The target was a T9SS type A sorting domain-containing protein from Flavobacterium sp.

Target sequence: DTWNTEFVAALSNENFAFTNFNFYPNPVKDNLKISNNSVIDSVEILSLLGQKMIAKNVNSLETEISLSELSSGIYFVKVSSLGLEKVLKIVKE

Starting nanobody, numbered sequentially along the chain: QVQLQESGGGLVQPGGSLRLSCAASGSVSSIYLTGWYRQPPGKQREWVATITDDSTLNYADSVKGRFAISRDNAKNTVYLQMNDLKPEDTAVYYCNALSGYGRSWGQGTQVTVSS

Here is the predicted structure of the unmutated complex.
């Protein structure tokens, strides 16, 4: 099977901004810790429906986001760095 | 990235119906959810409906029972069937996708409901 060029290009873009990107814990009870080798511009927590629940301007290599006000369930974390975005699924307990 | 193209908007009388389409291209296998938002004249953009990659459907209270979101995976297209349209449904309707590469928006399609 041959990968199409668009898929390969998308993988290359992801590596550009999000090297050694980490977040924990997952599942998370109260506080989510996020780190990256490039400056994190901002973090947003989105509902399962894609609605913005929490937004934080970061401008640092690390941050901690409180999820204590959110109900249990699945959320998305959108992280911006160097003009690029990364979205991950997390579980809130 | 994901590119989105809406179609199907138009002028319709109250009580009428329209079906909006949102064709997705690009990195479509990475899409977590697709939805519809709308921006009424002079107001902020508001959420209308969402369909997740596992086909869970959700609607804003103002459209429940009148609108239906669906997806045709073979065509990479999400639809919004709008029935019993009212003047307050007048807005530019935007398709939106949340993927592993972030959020993508279409250019919008105008829906006008007037007597």
């Amino acid at each position: 099977d041959t990968w199409n060029t668009e898929f390969v290009a998308a993988l290359s873009n992801e590596n550009f901004a999000f090297t050694n990107f980490n977040f924990y814990p997952n599942p998370v009870k109260d506080n989510l810790k996020i780190s990256n080798n490039s400056v994190i511009d901002s973090v947003e927590i989105l509902s399962l429906l894609g609605q913005k629940m929490i937004a934080k301007n970061v401008n640092s290599l690390e941050t901690e986001i409180s999820l204590s006000e959110l109900s249990s369930g699945i959320y998305f974390v959108k992280v911006s760095s160097l003009g690029l975005e990364k979205v991950l699924k997390i579980v809130k307990e | 990235q994901v590119q989105l193209q809406e179609s199907g908007g138009g002028l319709v009388q109250p009580g009428g119906s329209l079906r909006l389409s949102c064709a997705a291209s690009g990195s479509v296998s990475s899409i977590y959810l697709t939805g519809w938002y709308r921006q009424p004249p002079g107001k902020q953009r508001e959420w209308v409906a969402t369909i997740t990659d596992d086909s869970t459907l959700n609607y804003a209270d103002s459209v429940k029972g009148r609108f239906a979101i669906s997806r045709d995976n073979a065509k990479n297209t999400v639809y919004l069937q709008m029935n019993d349209l009212k003047p307050e449904d007048t807005a530019v309707y935007y398709c939106n996708a949340l993927s592993g590469y972030g959020r993508s928006w279409g250019q919008g399609t105008q829906v006008t409901v007037s007597s």

All structures and binding effects here are model predictions, and experiments might show something different.

The first step, G26Q/S27I/G102N, ranked far worse than the starting design. In CDR1, G26 and S27 had only grazed target E6, and G102 in CDR3 had lightly touched target E85 and V87. The variant had no reliable pose. Those faint contacts explain little, though replacing glycines may have restricted the loops.

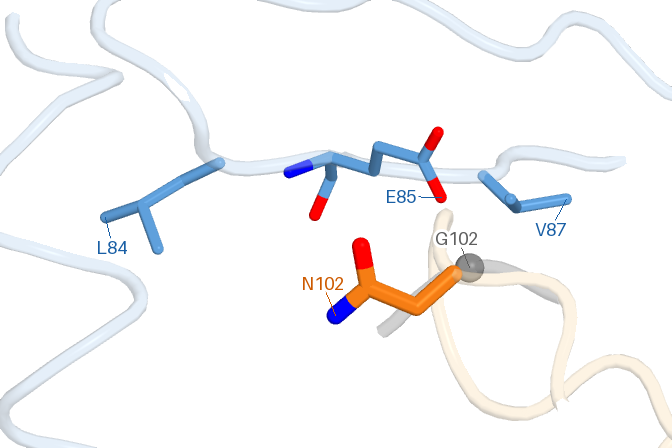
G102N on the earlier pose near target L84, E85 and V87, with the old side chain gray, the new one orange and target residues blue. These views use one predicted model apiece and draw its polar contacts as dashes; some don't hold up in repeat predictions, and the text doesn't count them.

Y32N/L33M/S99R was predicted to weaken binding greatly. Y32 in CDR1 had rested against target F76, V87 and K89 and hydrogen-bonded to the V87 backbone, with binder L33 also against F76. Asparagine offers little nonpolar surface for such a patch, which may have mattered. With no dependable pose, the effects could not be separated.

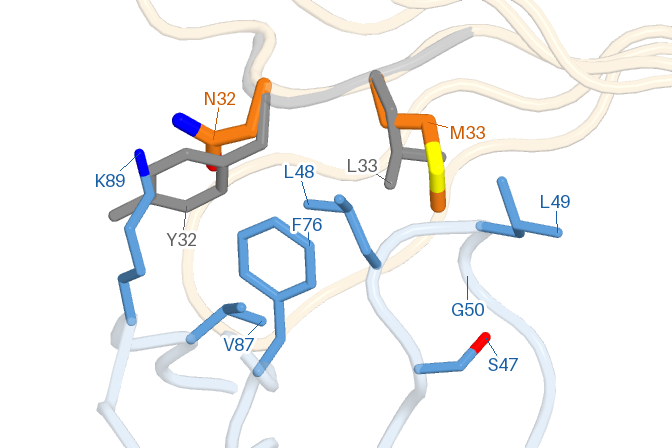
Y32N/L33M on the earlier pose, near target L49, F76, V87 and K89.

Y32V/L33N/T52I/N58S also ranked far below the start, and its placement was uncertain. It shrank one of the residues covering target F76 and made the other polar, plausibly leaving that ring poorly buried. In CDR2, N58 had lain against target L49, while T52 had made no consistent contact.

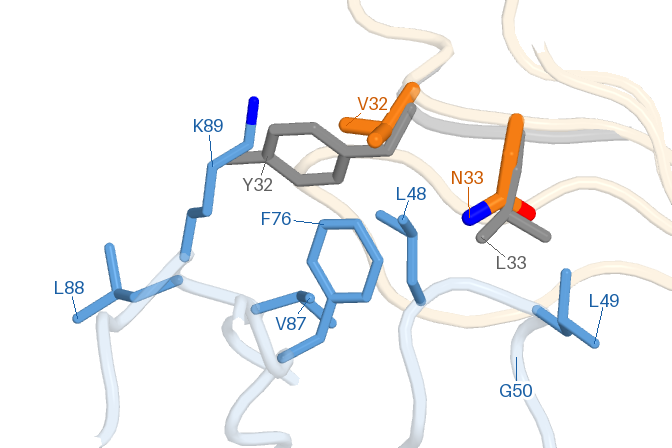
Y32V/L33N on the earlier pose, near target L49, F76 and V87.

Y32W/L33M/L98F/G102Q was predicted to bind much more weakly. L98 in CDR3 had nestled against target L46, F76 and V87, so this step altered the binder's cover over F76 from both loops. Larger rings may have crowded the patch, but the model settled on no pose that could confirm it.

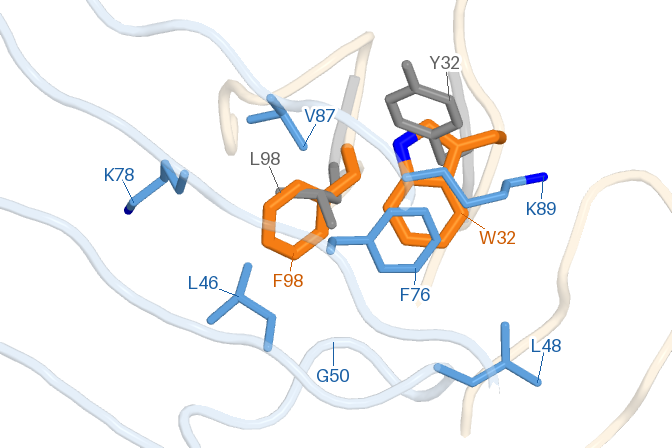
Y32W/L98F on the earlier pose, near target L46, F76 and V87.

With S27L/L33Y/S99I, the design ranked far worse and could not be placed reliably. S27 and S99 had been marginal, brushing target E6 and V87 respectively. L33 had directly contacted target F76, where a longer, hydroxyl-tipped tyrosine may have fitted poorly.

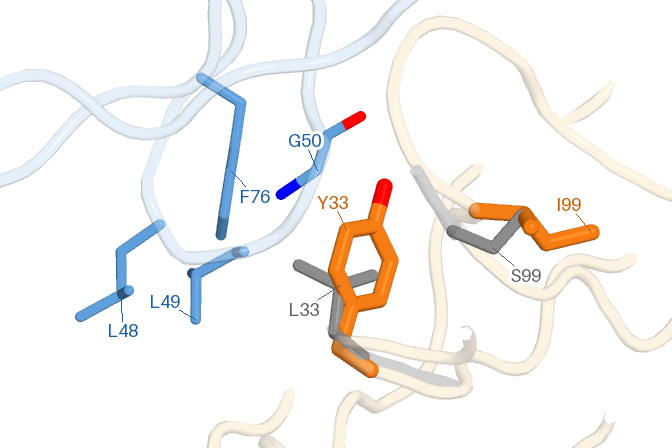
L33Y/S99I on the earlier pose, near target L48, L49 and F76.

L98F/G100L/Y101G/R103L rewrote much of CDR3 and was predicted to weaken binding sharply, leaving no trustworthy pose. G100 had formed a backbone-to-backbone hydrogen bond with target V87, Y101 had leaned on target E14, and R103 had bonded to the backbone of target G50. Leucine cannot make arginine's side-chain bond, and the other mutations may have reshaped the loop.

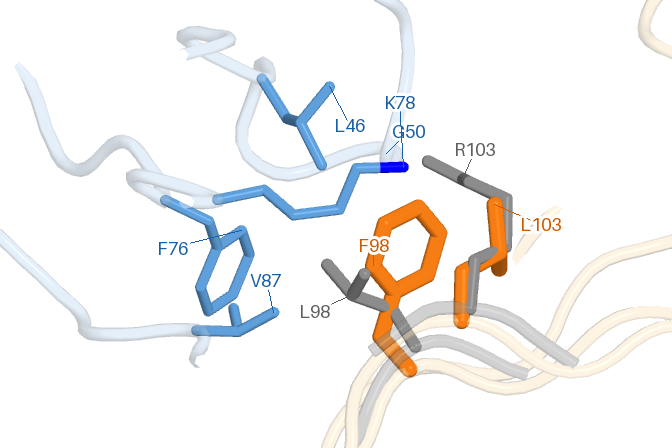
L98F/R103L on the earlier pose, near target L46, G50, F76 and K78.

Y32R/L33I/L98V ranked far worse, again without a settled pose. All these positions had contacted target F76. Arginine brought positive charge near target K89, while isoleucine and valine branch closer to the backbone than leucine, so either repulsion or altered packing could have contributed.

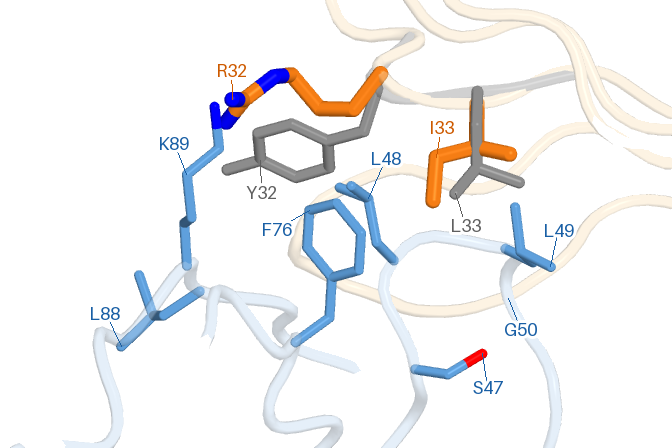
Y32R/L33I on the earlier pose, near target L49, F76 and K89.

Much weaker binding was predicted for N58R/S99R. N58 had contacted target L49, and S99 had skimmed target V87. Long, charged side chains may have been awkward beside these nonpolar residues, though the variant's position was too uncertain to tell.

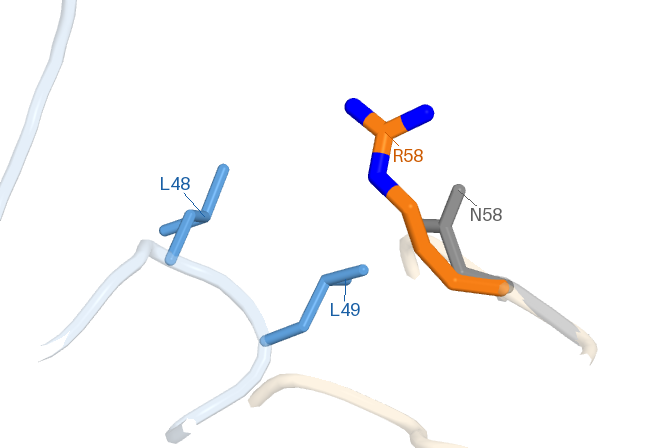
N58R on the earlier pose, near target L48 and L49.

L33Y/L98F/G100P ranked far worse, so the start remained the running best. Rings replaced the leucines against target F76, and proline removed the backbone NH at position 100, which had been hydrogen-bonded to target V87. Either could have disturbed the fit, and no reliable pose emerged.

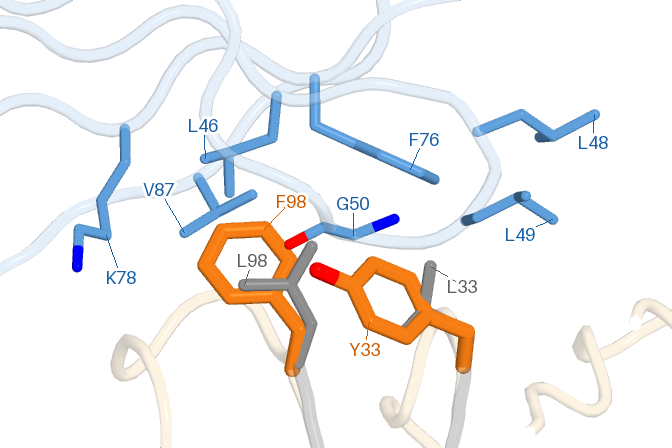
L33Y/L98F on the earlier pose, near target L46, F76 and V87.

S29D/D53E/R103E was predicted to strengthen binding and became the running best. Positions 29 and 53 had lacked steady contacts, but D29 now lay against target T5 and E53 formed a salt bridge with target K89. In place of arginine's contact with target G50, E103 gained a salt bridge with target K78 and a backbone hydrogen bond to target E85.

The pose shifted, bringing framework N73 and A74 into hydrogen bonds with target N4, and framework N76 against target W3. Pairing acids with the target's lysines probably helped, although no mutation was tested alone.

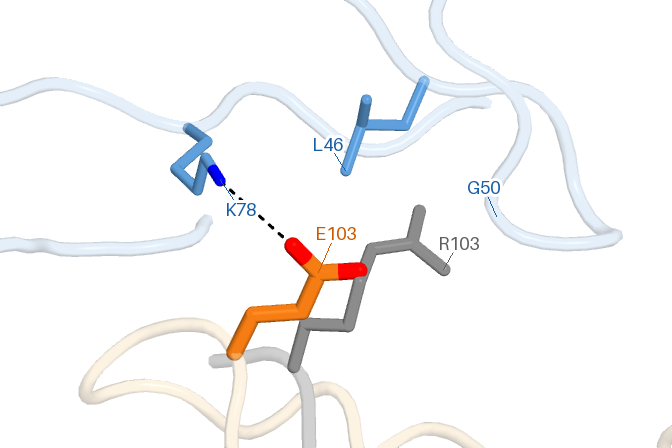
R103E with target L46, G50 and K78.

G102N/E103D ranked far worse than this new running best and gave no dependable pose. G102 had only brushed target E85 and V87, whereas E103 had bridged to target K78. Losing glycine's flexibility or shortening the acid might have unsettled CDR3.

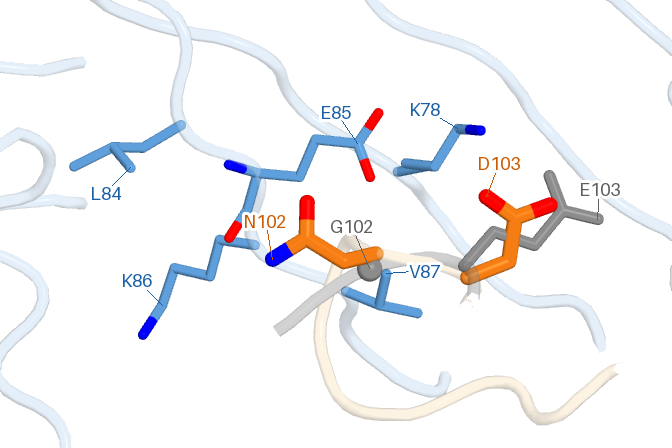
G102N/E103D on the earlier pose, near target K78, E85 and V87.

V28F/Y32F/N58M/L98F was predicted to bind far more weakly, with its placement unresolved. V28 had been against target W3, N58 against target L49, and Y32 and L98 against target F76 and V87. The added bulk at 28 or 98 may have exceeded the available room.

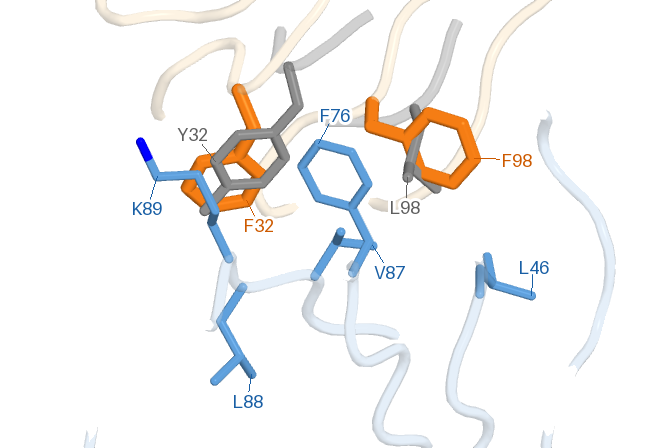
Y32F/L98F with target L46, F76, V87 and K89.

N58H/G100A ranked better and was carried forward. H58 stayed against target L49, and A100 kept the backbone hydrogen bond with target V87. Meanwhile, binder A24 and V28 lost contact with target W3, and D29 with target T5. The contacts do not explain the gain, though histidine might cover leucine more fully and alanine might steady the loop.

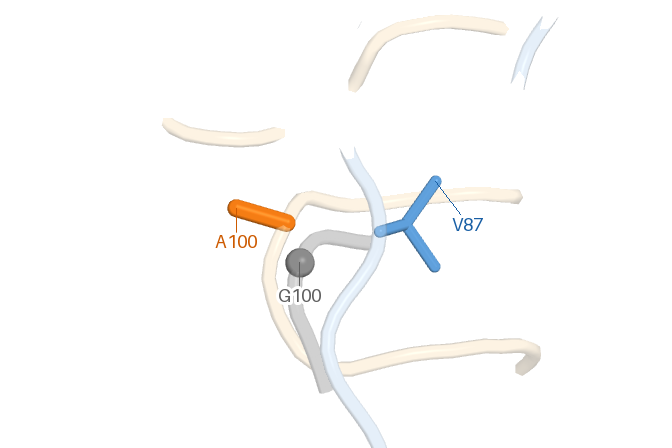
G100A with target V87.

T50V, in CDR2, was predicted to bind more tightly and became the running best. Threonine had hardly reached target L49, whereas valine packed against it in a shifted pose. The two side chains are similar in shape, so this single mutation suggested that a methyl suited the leucine's surroundings better than a hydroxyl.

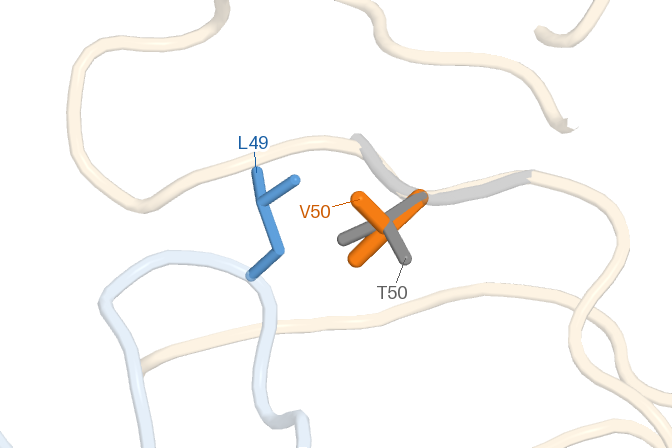
T50V beside target L49, with the old binder laid onto the new pose.

S27T/T34A/L98T/E103Y ranked far worse, and the model could not place it with confidence. T34 had contacted target W3, L98 had covered target L46, F76 and V87, and E103 had paired with target K78. Smaller side chains at 34 and 98 and the loss of charge at 103 probably undercut several anchors together.

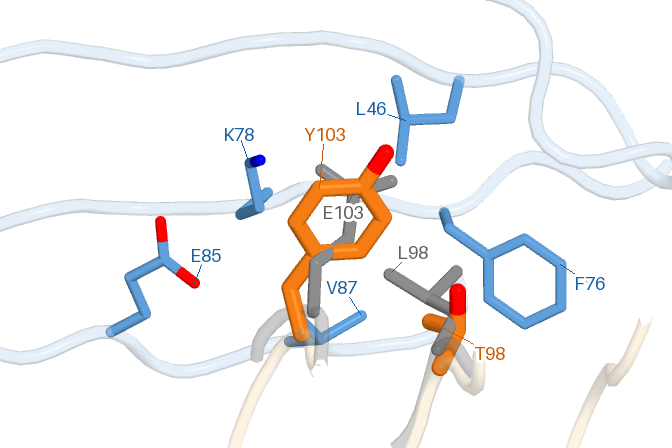
L98T/E103Y on the earlier pose, near target L46, F76, K78 and V87.

E53D, which restored the starting residue, was predicted to weaken binding. The salt bridge with target K89 survived, but the pose moved. Since nothing else was mutated, glutamate's extra methylene appeared useful, perhaps letting it reach the lysine from a more favorable binder position.

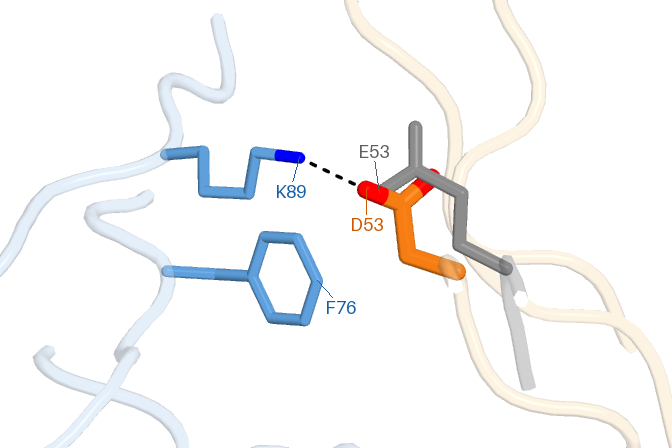
E53D with target F76 and K89.

S27V/Y32F/T34I/Y101F ranked better and took over as the running best. V27 packed against target V8, which serine had merely grazed, and I34 kept the contact with target W3. F32 stayed on target F76 and V87 but lost tyrosine's hydrogen bond and its contact with target K89, while position 101 remained peripheral. Every mutation replaced a hydroxyl-bearing residue with a nonpolar one, so better hydrophobic packing was a plausible shared cause. The tyrosine's hydrogen bond was evidently dispensable in this combination.

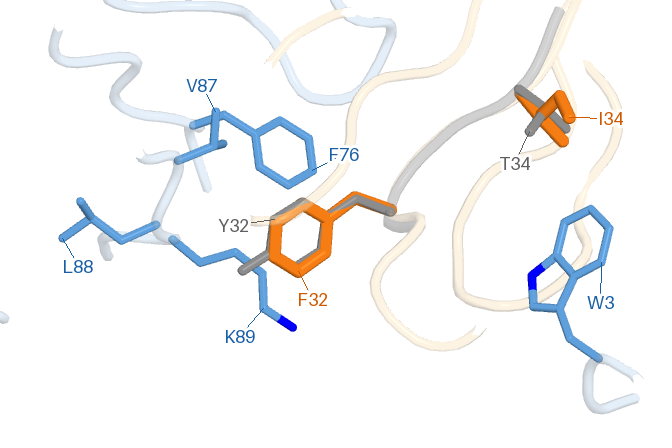
Y32F/T34I with target W3, F76, V87 and K89.

For I31A/L33F/E103D, predicted binding was much weaker. A31 only skimmed target W3, which isoleucine had packed against. F33 kept target L49 and F76 but traded L48 for G50, and D103 preserved the bonds to target K78 and E85.

Elsewhere, binder F32 gained contact with target K89 and Y37 bonded to the target G50 backbone, but V28, D29 and N73 lost their contacts with target W3, T5 and T2, respectively. A looser hold on the target's N-terminal segment may explain the drop better than the shortened acid does.

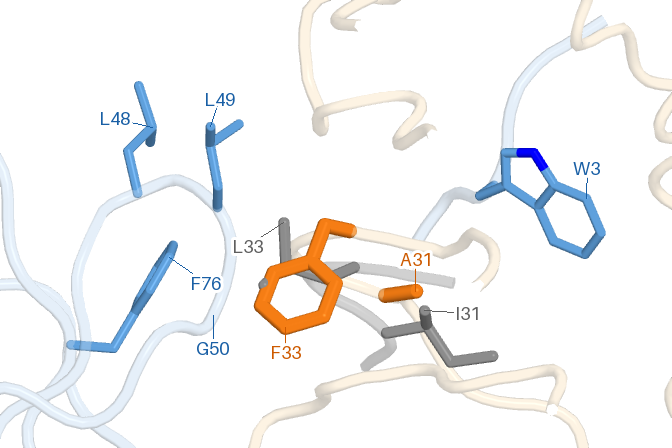
I31A/L33F with target W3, L48, L49, G50 and F76.

The best design overall carried S27V/S29D/Y32F/T34I/T50V/D53E/N58H/G100A/Y101F/R103E. It ranked far better than the start and had a confidently predicted interface.

Final sequence: QVQLQESGGGLVQPGGSLRLSCAASGVVDSIFLIGWYRQPPGKQREWVAVITEDSTLHYADSVKGRFAISRDNAKNTVYLQMNDLKPEDTAVYYCNALSAFGESWGQGTQVTVSS

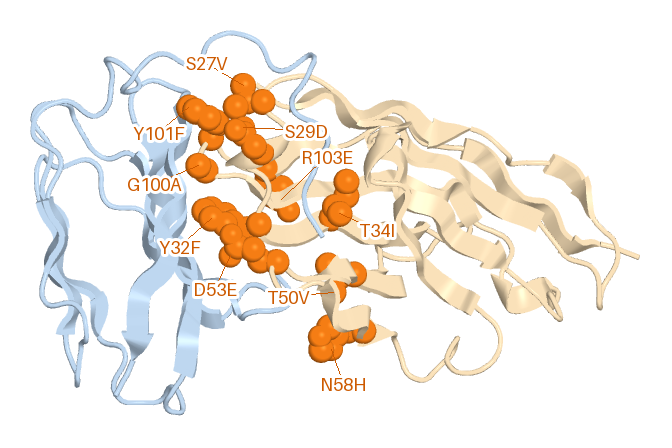
The final complex, with the target pale blue, the binder pale orange and side chains differing from the start as orange spheres.

The predictions favored a nonpolar center, with binder F32, L33 and L98 covering the target patch around L46, F76 and V87. Target L49 was met by binder L33, W47, V50 and H58, with valine preferred over threonine at 50. The target's N-terminal segment provided another anchor: binder V28, I31 and I34 surrounded W3, binder V27 met V8, and framework N73, A74 and N76 hydrogen-bonded to N4.

At the edges, the favored design placed glutamates at 53 and 103, opposite target K89 and K78, and a small residue at 100 that kept the backbone bond to target V87. The predictions argued against shortening E53. They also suggested caution about replacing L33, L98 or G102, shrinking I31, or changing E103, although those mutations ranked poorly only in combinations, leaving their individual costs unknown.